# Fitting a nanobody to a helical repeat surface

A binding site that mixes charged and greasy side chains poses a chemical problem: a binder must cover the nonpolar patches without stripping water from charges that it cannot pair. The site considered here belongs to a tetratricopeptide repeat protein from an unclassified Oleiphilus, and the sequence may represent a single domain. The binder is a 116-residue nanobody.

Target: LESDPSFSLKTFEELHTKYPGTIAISIFLAEAEYSAGKKQDAFERLKQLLEFNPNNYPSALLLAELYDLEKRYAEAENILIKLTRAQEDNPLVWYMLSEIHGQAGNIVGLRQARAQFFILTGRYDQAIEQLQLGIKIAKPNSRLASIMKGQLDRAYDLKENPPF

Starting nanobody: QVQLVESGGGLVQPRGSLRLSCAASGFTFSDYYMSWYRQAPGKEREMVSTITLRGLPKNYSDSVKGRFTISRDNAKNTVYLHMNSLKPEDTAVYYCNAQSFRIDPWGQGTQVTVSS

Co-folded model of the target and the binder:
Amino acid sequence: LESDPSFSLKTFEELHTKYPGTIAISIFLAEAEYSAGKKQDAFERLKQLLEFNPNNYPSALLLAELYDLEKRYAEAENILIKLTRAQEDNPLVWYMLSEIHGQAGNIVGLRQARAQFFILTGRYDQAIEQLQLGIKIAKPNSRLASIMKGQLDRAYDLKENPPF
Amino acid sequence: QVQLVESGGGLVQPRGSLRLSCAASGFTFSDYYMSWYRQAPGKEREMVSTITLRGLPKNYSDSVKGRFTISRDNAKNTVYLHMNSLKPEDTAVYYCNAQSFRIDPWGQGTQVTVSS
């Protein structure tokens, strides 16, 4: 029933004025700005949020989603690749990177990221399948091929010795 | 056990409205982009709409733009399809599934029939 973007925008603008230091409100405001057609404002808000809060992964995830919606896949990939370094054990980040790689046509990257998502969520057979396919198409001796070979060794080990 | 259960279909007159629901269980629903699909008699299953993790609509097929709205409630592990201005060509079995990591098995779907 709450489908009027201008009403949501006004509400979050008022909340932001009252609570300007609350990151969650700023994120909701950026989402409302985007939905109301104020796309430039939304992107600037999120970029500024990340400048002052570089480890706030909810801001980074929303910015990556907005880049995805605008078909700016390289920008989305850049944000998510950086986030995998800060949040390397967060399956959500790897899931998003896999999705964005797929949209960007980066099939090797897709398989590498998808495998990591499967490793982190305990789906070791699926991870192994993705890694075998990714290694087959990756450039031999490339950085990504080396990373995926390491992931493959880890996936086999975890399959035989699951953590609990 | 992984399960997708679609509901909310039925017989409706042209220009009518329906709300479809898909309840998910057995996996971490909030980690997936979710899509609605439909399959009309004699045709292949086609994607209707996709929704991102935060609940932003990503895609609508051209045939449903402006008439259908996808939404999700991660707390309830449910994705919705609000269908307005229904046309006979919307008649199909509607299914939900993840966009990229297809969940097996598919649900039984929910039949939508738009009559004249």

All structures and outcomes here come from computation, and no affinity has been measured. Residues are numbered sequentially along each chain, without an antibody numbering scheme.

In the starting model, all three binding loops meet the target's helices. CDR1 lies by Leu92 and Tyr95, CDR2 faces the acidic Glu31, Glu65 and Asp68, and CDR3 reaches Glu99, Phe117 and Phe118. Every change is made in the nanobody, and each variant is built from and compared with the incumbent, the best design so far.

## CDR2 and its neighbours

The first variant is Arg54→His. In CDR2, Arg54 forms a salt bridge with the target's Glu31 and rests against Leu62 and Glu65. Here the change raises predicted binding, and the variant becomes the incumbent. His54 gives up the salt bridge but touches the same residues, and it hydrogen-bonds to Glu65 through both backbone and side chain. A compact polar ring may suit this recess better than a long, flexible cation.

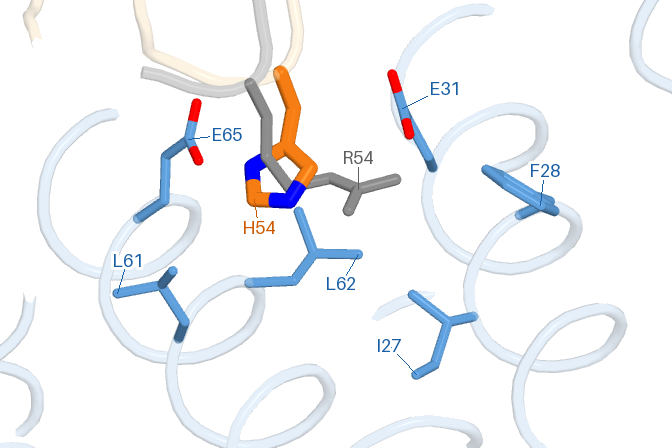
Arg54→His beside target Glu31, Leu62 and Glu65, with the old side chain gray, the new one orange and target residues blue. Throughout, dashed lines are the polar contacts of just the one model drawn; only those that persist from model to model count as bonds in the text.

The next variant combines Tyr32→Ile in CDR1 with Thr52→Lys and His54→Glu in CDR2. Tyr32 touches the target's Phe117, Thr52 and His54 both hydrogen-bond to Glu65, and Thr52 also meets Leu69. For this combination, predicted binding is far lower, and the incumbent stays. The model finds no reliable placement for the binder. Glu54 would put a negative charge between target glutamates, a plausible liability, although the three changes cannot be separated.

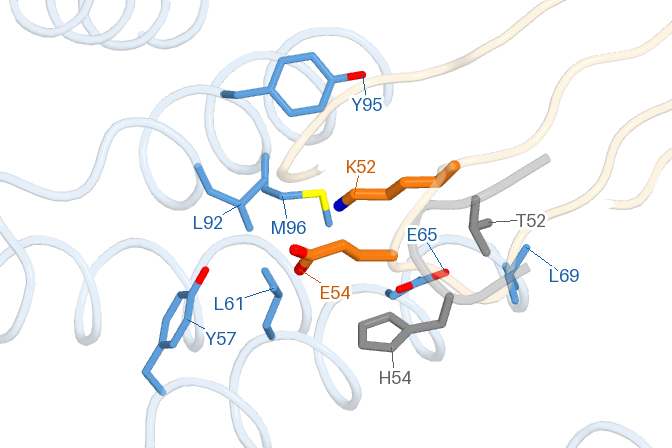
His54→Glu and Thr52→Lys, overlaid on the incumbent's pose near target Glu65 and Leu69.

Tyr32→Phe, Leu53→Phe and Gln99→Asn together alter all three loops. On the target, Tyr32 meets Phe117, Leu53 sits against Leu61 and Leu92, and Gln99 grazes Glu99 and Gln103. Modelled binding under these changes is impaired, so none is kept. The pose is too uncertain to read contacts from. A phenyl ring may crowd the space that Leu53 fills, but the other changes could also contribute.

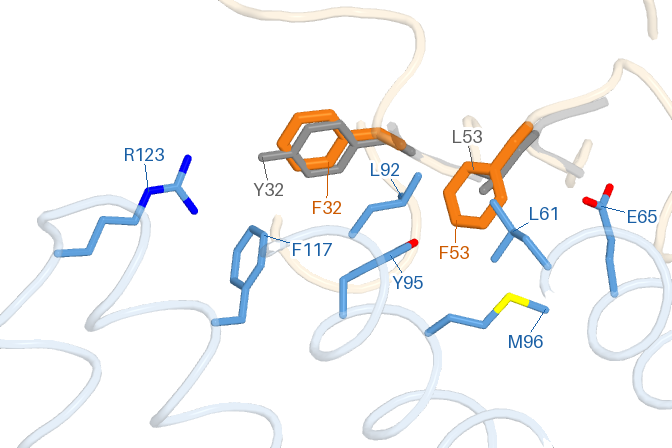
Leu53→Phe and Tyr32→Phe among target Leu61, Leu92, Tyr95 and Phe117.

Lys58→Trp replaces a CDR2 residue that forms a salt bridge with the target's Asp68 and lies along Leu69. In this variant, predicted recognition of the target is far poorer, and Lys58 stays. No dependable pose emerges. The indole cannot balance the charge of Asp68, and its bulk is probably hard to accommodate.

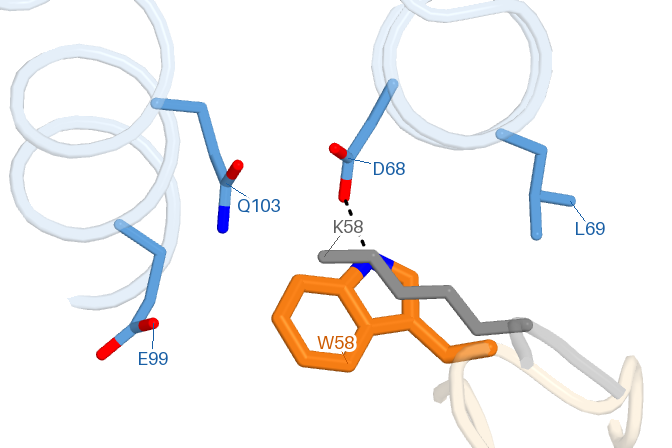
Lys58→Trp near target Asp68 and Leu69.

Lys58→Met probes the same contacts with an uncharged side chain of similar shape. If the binder is given this change, it will likely bind the target worse, so the lysine again remains. Met58 still touches Leu69, but the salt bridge is gone. Taken together, the two variants suggest that losing the charge is costly and that adding bulk costs more.

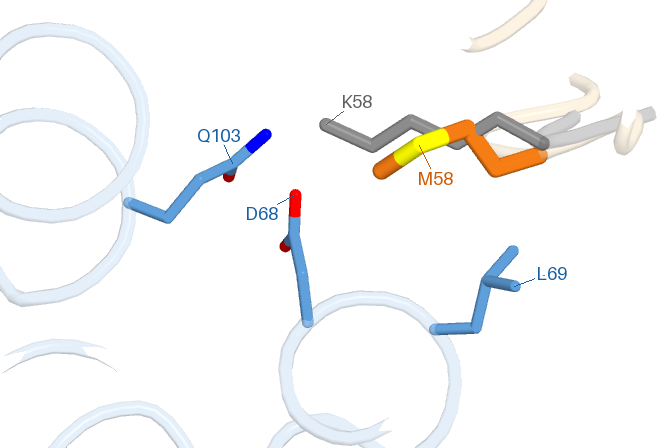
Lys58→Met near target Asp68, Leu69 and Gln103.

Leu53→Phe now appears with His54→Leu. Leu53 contacts the target's Leu61 and Leu92, while His54 hydrogen-bonds to Glu65. Here the pair sharply lowers predicted binding and is discarded. The binder has no convincing placement. Leucine cannot supply histidine's side-chain hydrogen bond, and Phe53 again accompanies a loss, though neither is tested alone.

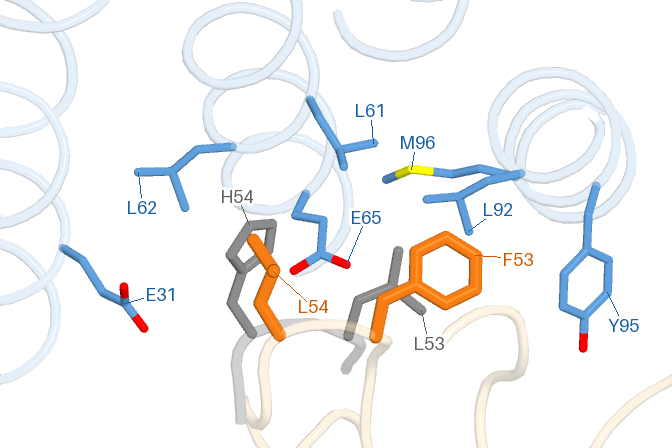
Leu53→Phe and His54→Leu near target Glu31, Leu61, Glu65 and Leu92.

## The outer loops and the central contacts

Ser100→Val and Phe101→Gln change CDR3. Ser100 hydrogen-bonds to the target's Glu99, and Phe101 nestles among Tyr95, Arg114, Phe117 and Phe118. For this pair, computed binding is about steady, and the incumbent holds. Val100 lies against Tyr95 and Glu99, while Gln101 retains only Phe118. Elsewhere, the binder's Tyr33, Leu53 and Lys58 gain packing, and His54 loses its backbone bond to Glu65. The gains may offset the losses.

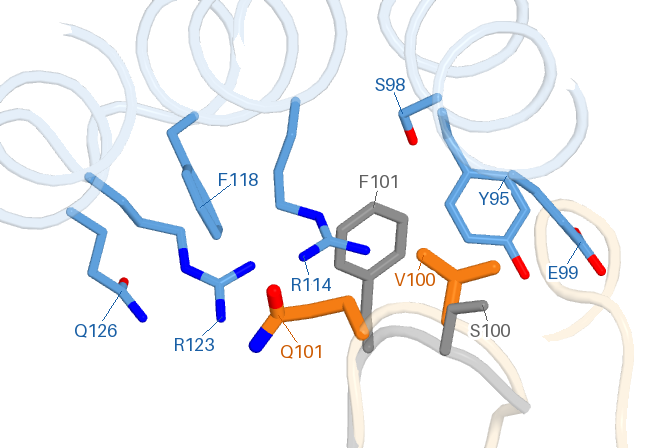
Phe101→Gln and Ser100→Val near target Tyr95, Glu99, Arg114 and Phe118.

Leu53→Arg and Leu56→Ile act on the nonpolar contacts of CDR2. Leu53 meets the target's Leu61 and Leu92, and Leu56 meets Tyr34 and Leu69. Predicted binding under these changes is severely impaired, and both are dropped. The model cannot settle on a pose. Placing a charge among leucines is the more obvious suspect, but the altered branching at position 56 may matter too.

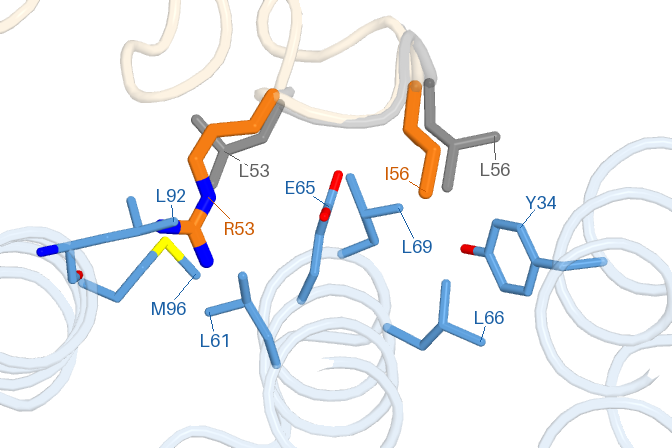
Leu53→Arg and Leu56→Ile, superimposed on the incumbent's pose near target Tyr34, Leu61, Leu69 and Leu92.

Asp31→Tyr replaces a CDR1 residue that rests on the target's Leu92. In this variant, modelled recognition is better, making it the new incumbent. Tyr31 spreads across Pro91, Leu92 and Phe117, and the binder's neighbouring Tyr32 gains a hydrogen bond to the target's Arg123. An aromatic ring probably covers this nonpolar patch more favourably than a carboxylate, which is costly to remove from water.

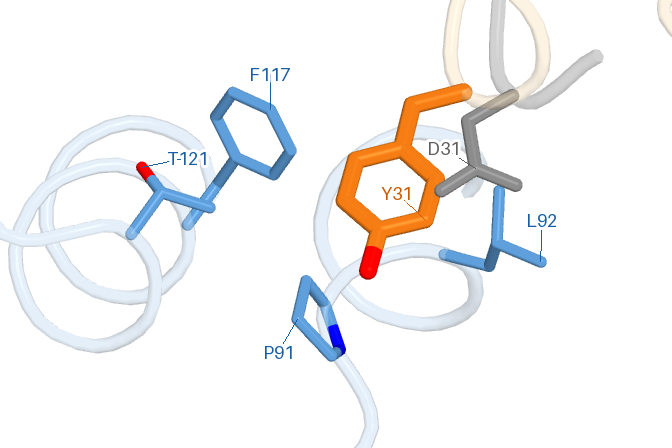
Asp31→Tyr beside target Pro91, Leu92 and Phe117.

Tyr32→Phe and Tyr33→His alter the adjacent CDR1 tyrosines. Tyr32 touches the target's Tyr95 and bonds to Arg123. Tyr33 hydrogen-bonds to Asp68, touches Met96 and bonds to Tyr95 through its backbone. Given these changes, the binder will likely bind the target far worse, so the incumbent stands. No trustworthy pose results. Both hydroxyls are removed, and the shorter His33 may fail to reach Asp68, but the blame cannot be divided.

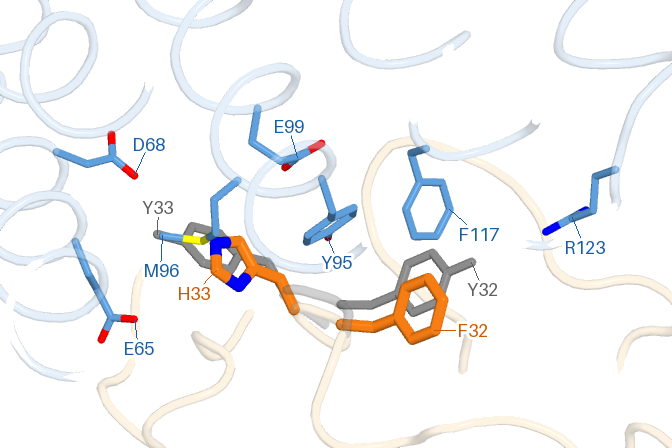
Tyr33→His and Tyr32→Phe near target Asp68, Tyr95, Met96 and Arg123.

Tyr31→Asn and Tyr32→Ser shrink the residue covering the target's Pro91, Leu92 and Phe117 and the one meeting Tyr95 and Arg123. Here the pair lowers predicted binding and is set aside. Asn31 only brushes Leu92, and Ser32 has no stable contact. The binder shifts, losing the backbone bond from Tyr33 to Tyr95 and the bonds from Gln99 and Ser100 to the target's Glu99. Removing both rings may leave CDR1 with too little support.

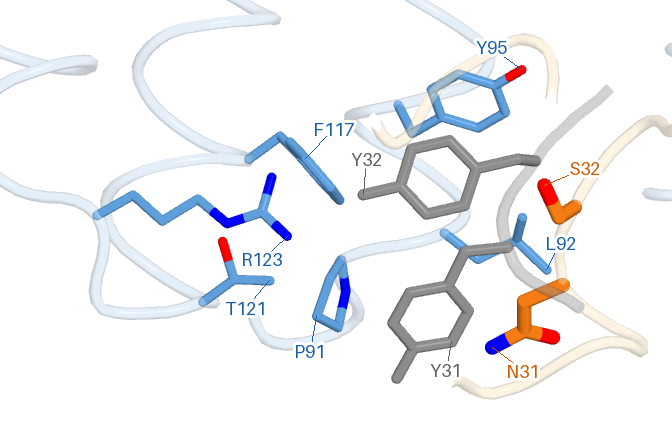
Tyr31→Asn and Tyr32→Ser near target Pro91, Leu92, Tyr95 and Arg123.

Tyr32→Ser is next combined with Leu56→His and Gln99→Gly. On the target, Tyr32 meets Tyr95 and Arg123, Leu56 lies against Tyr34 and Leu69, and Gln99 hydrogen-bonds to Glu99. For this set, predicted binding is higher, and all three changes enter the incumbent.

His56 keeps the leucine's contacts and adds a hydrogen bond to Glu31. Ser32 touches Tyr95, while Gly99 makes little contact. The pose shifts: Tyr31 trades Pro91 and Phe117 for Leu61, Lys58 gains a bond to the target's Gln103, and Tyr33 loses its backbone bond to Tyr95. Smaller residues may let the binder reseat, but no single change can claim the gain. Ser32 has now appeared in both a loss and a gain, so its context seems to matter.

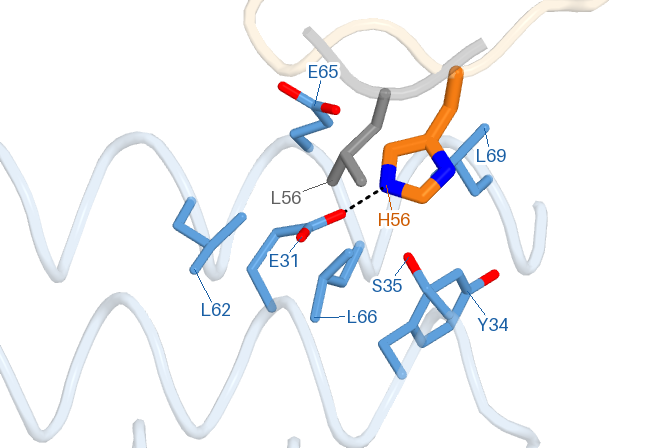
Leu56→His near target Glu31, Tyr34 and Leu69.

Tyr31→Asn is then paired with His54→Phe. Tyr31 now covers the target's Tyr57, Leu61 and Leu92, and His54 still touches Glu31 and bonds to Glu65. Computed binding under these changes is impaired, and the incumbent remains. Asn31 keeps only Leu92. Phe54 packs against Leu61, Leu62 and Glu65 and retains the backbone bond, but lacks the side-chain bond. The binder's Ile103 also loses contact with Arg114 and Phe118. Reduced nonpolar cover and the missing hydrogen bond could each contribute.

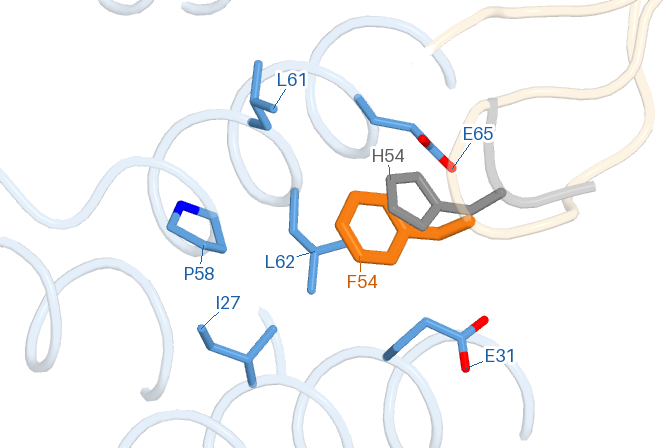
His54→Phe near target Glu31, Leu61, Leu62 and Glu65.

## CDR3 and the edge of the site

Arg102→Ser shortens a CDR3 residue that only grazes the target's Arg114. In this variant, predicted recognition is essentially intact, and the incumbent is unchanged. Ser102 makes equally little contact, which suggests that this side chain contributes little to the interface.

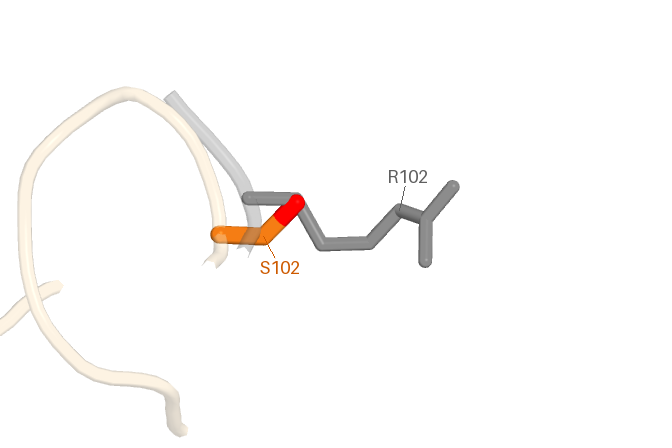
Arg102→Ser, with no target residue near enough to be drawn.

Arg102→Ser returns alongside Asp104→Tyr, which replaces a CDR3 residue salt-bridged to the target's Arg123. Given both changes, the binder will likely bind the target better, and the variant becomes the incumbent. Ser102 remains peripheral, and Tyr104 only skims Phe117 and Arg123. Elsewhere, the binder's Gly26 backbone bonds to Arg123, Asn59 bonds to Gln103, and Phe101 trades Gln103 for Ile107. Because Ser102 alone makes little difference, Tyr104 is the likely cause, at least in this background. Its own contacts do not explain the gain, which may be indirect.

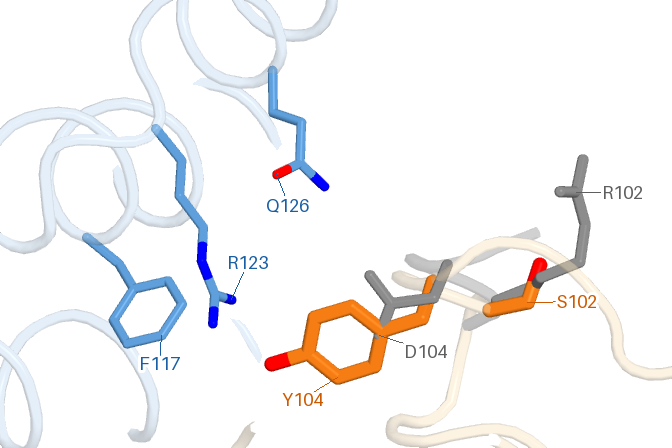
Asp104→Tyr and Arg102→Ser, with target Phe117, Arg123 and Gln126.

Ser100→Ala removes the hydroxyl from a residue that bonds to the target's Glu99 through both side chain and backbone. Here the change keeps predicted binding about steady and is not adopted. Ala100 retains the backbone bond, adds another to Arg114 and touches the target's Gly102. The hydroxyl appears dispensable.

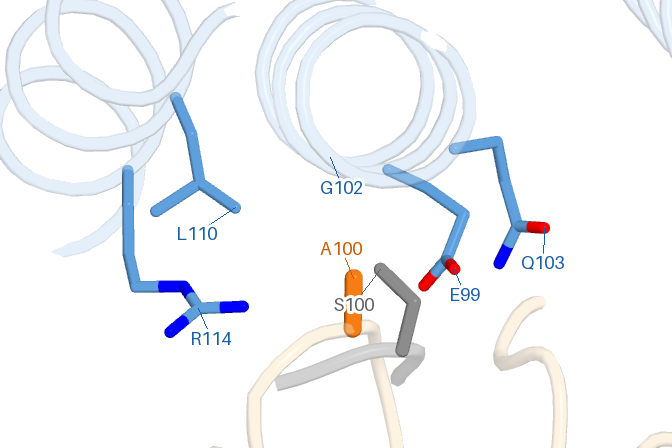
Ser100→Ala near target Glu99, Gly102 and Arg114.

Tyr31→Asp, Ser100→Arg and Ser102→Thr change CDR1 and CDR3 together. On the target, Tyr31 covers Tyr57, Leu61 and Leu92, Ser100 bonds to Glu99, and Ser102 grazes Arg114. For this combination, predicted binding is far lower, and the incumbent stays. Asp31 touches only Leu92, and Thr102 remains marginal. Arg100 keeps the backbone bond and rests on Gln103 without forming a salt bridge to Glu99, while the binder's Asn59 loses its bond to Gln103. Undoing the earlier gain at position 31 probably hurts, and the bulky arginine may add to the cost.

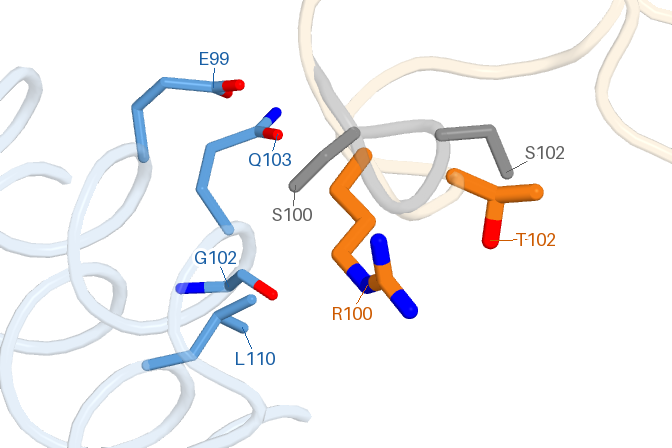
Ser100→Arg and Ser102→Thr, with target Glu99, Gly102, Gln103 and Leu110.

## The assembled interface

The best design carries Asp31→Tyr, Tyr32→Ser, Arg54→His, Leu56→His, Gln99→Gly, Arg102→Ser and Asp104→Tyr. It is predicted to bind far better than the starting nanobody, and its interface is modelled with confidence.

Final nanobody: QVQLVESGGGLVQPRGSLRLSCAASGFTFSYSYMSWYRQAPGKEREMVSTITLHGHPKNYSDSVKGRFTISRDNAKNTVYLHMNSLKPEDTAVYYCNAGSFSIYPWGQGTQVTVSS

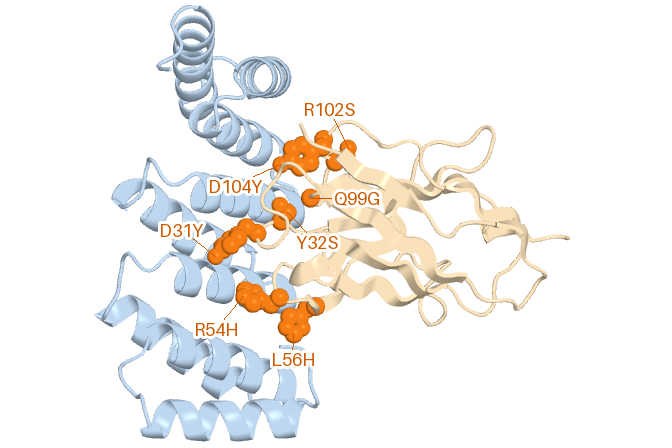
The final complex, with the target pale blue, the binder pale orange and side chains that differ from the start as orange spheres.

## What this target wants

Against the target's acidic residues, the predictions favour well-fitted hydrogen-bond donors. The binder's Thr52 and His54 serve Glu65, His56 reaches Glu31, and Tyr33 and Lys58 engage Asp68. Single changes support histidine over arginine at position 54 and a positive charge at 58.

The target's nonpolar patch around Tyr57, Leu61 and Leu92 favours an aromatic residue at binder position 31, with Leu53 alongside covering Leu61 and Met96. In CDR3, Phe101 meets Ile107 and Leu110, and Ile103 meets Tyr95, Arg114 and Phe118, although an earlier design tolerates glutamine at 101 together with Val100. Position 100 accepts small residues and 102 accepts either arginine or serine. Tyrosine is favoured over aspartate at 104, and the small Ser32 and Gly99 are supported only as a set with His56.

The predictions argue most directly against an uncharged residue at 58 and aspartate at 31. With less certainty, since the evidence comes from combined changes, they also discourage asparagine at 31, large or charged residues at 53, acidic or purely nonpolar residues at 54, and disturbing Tyr33 or Thr52.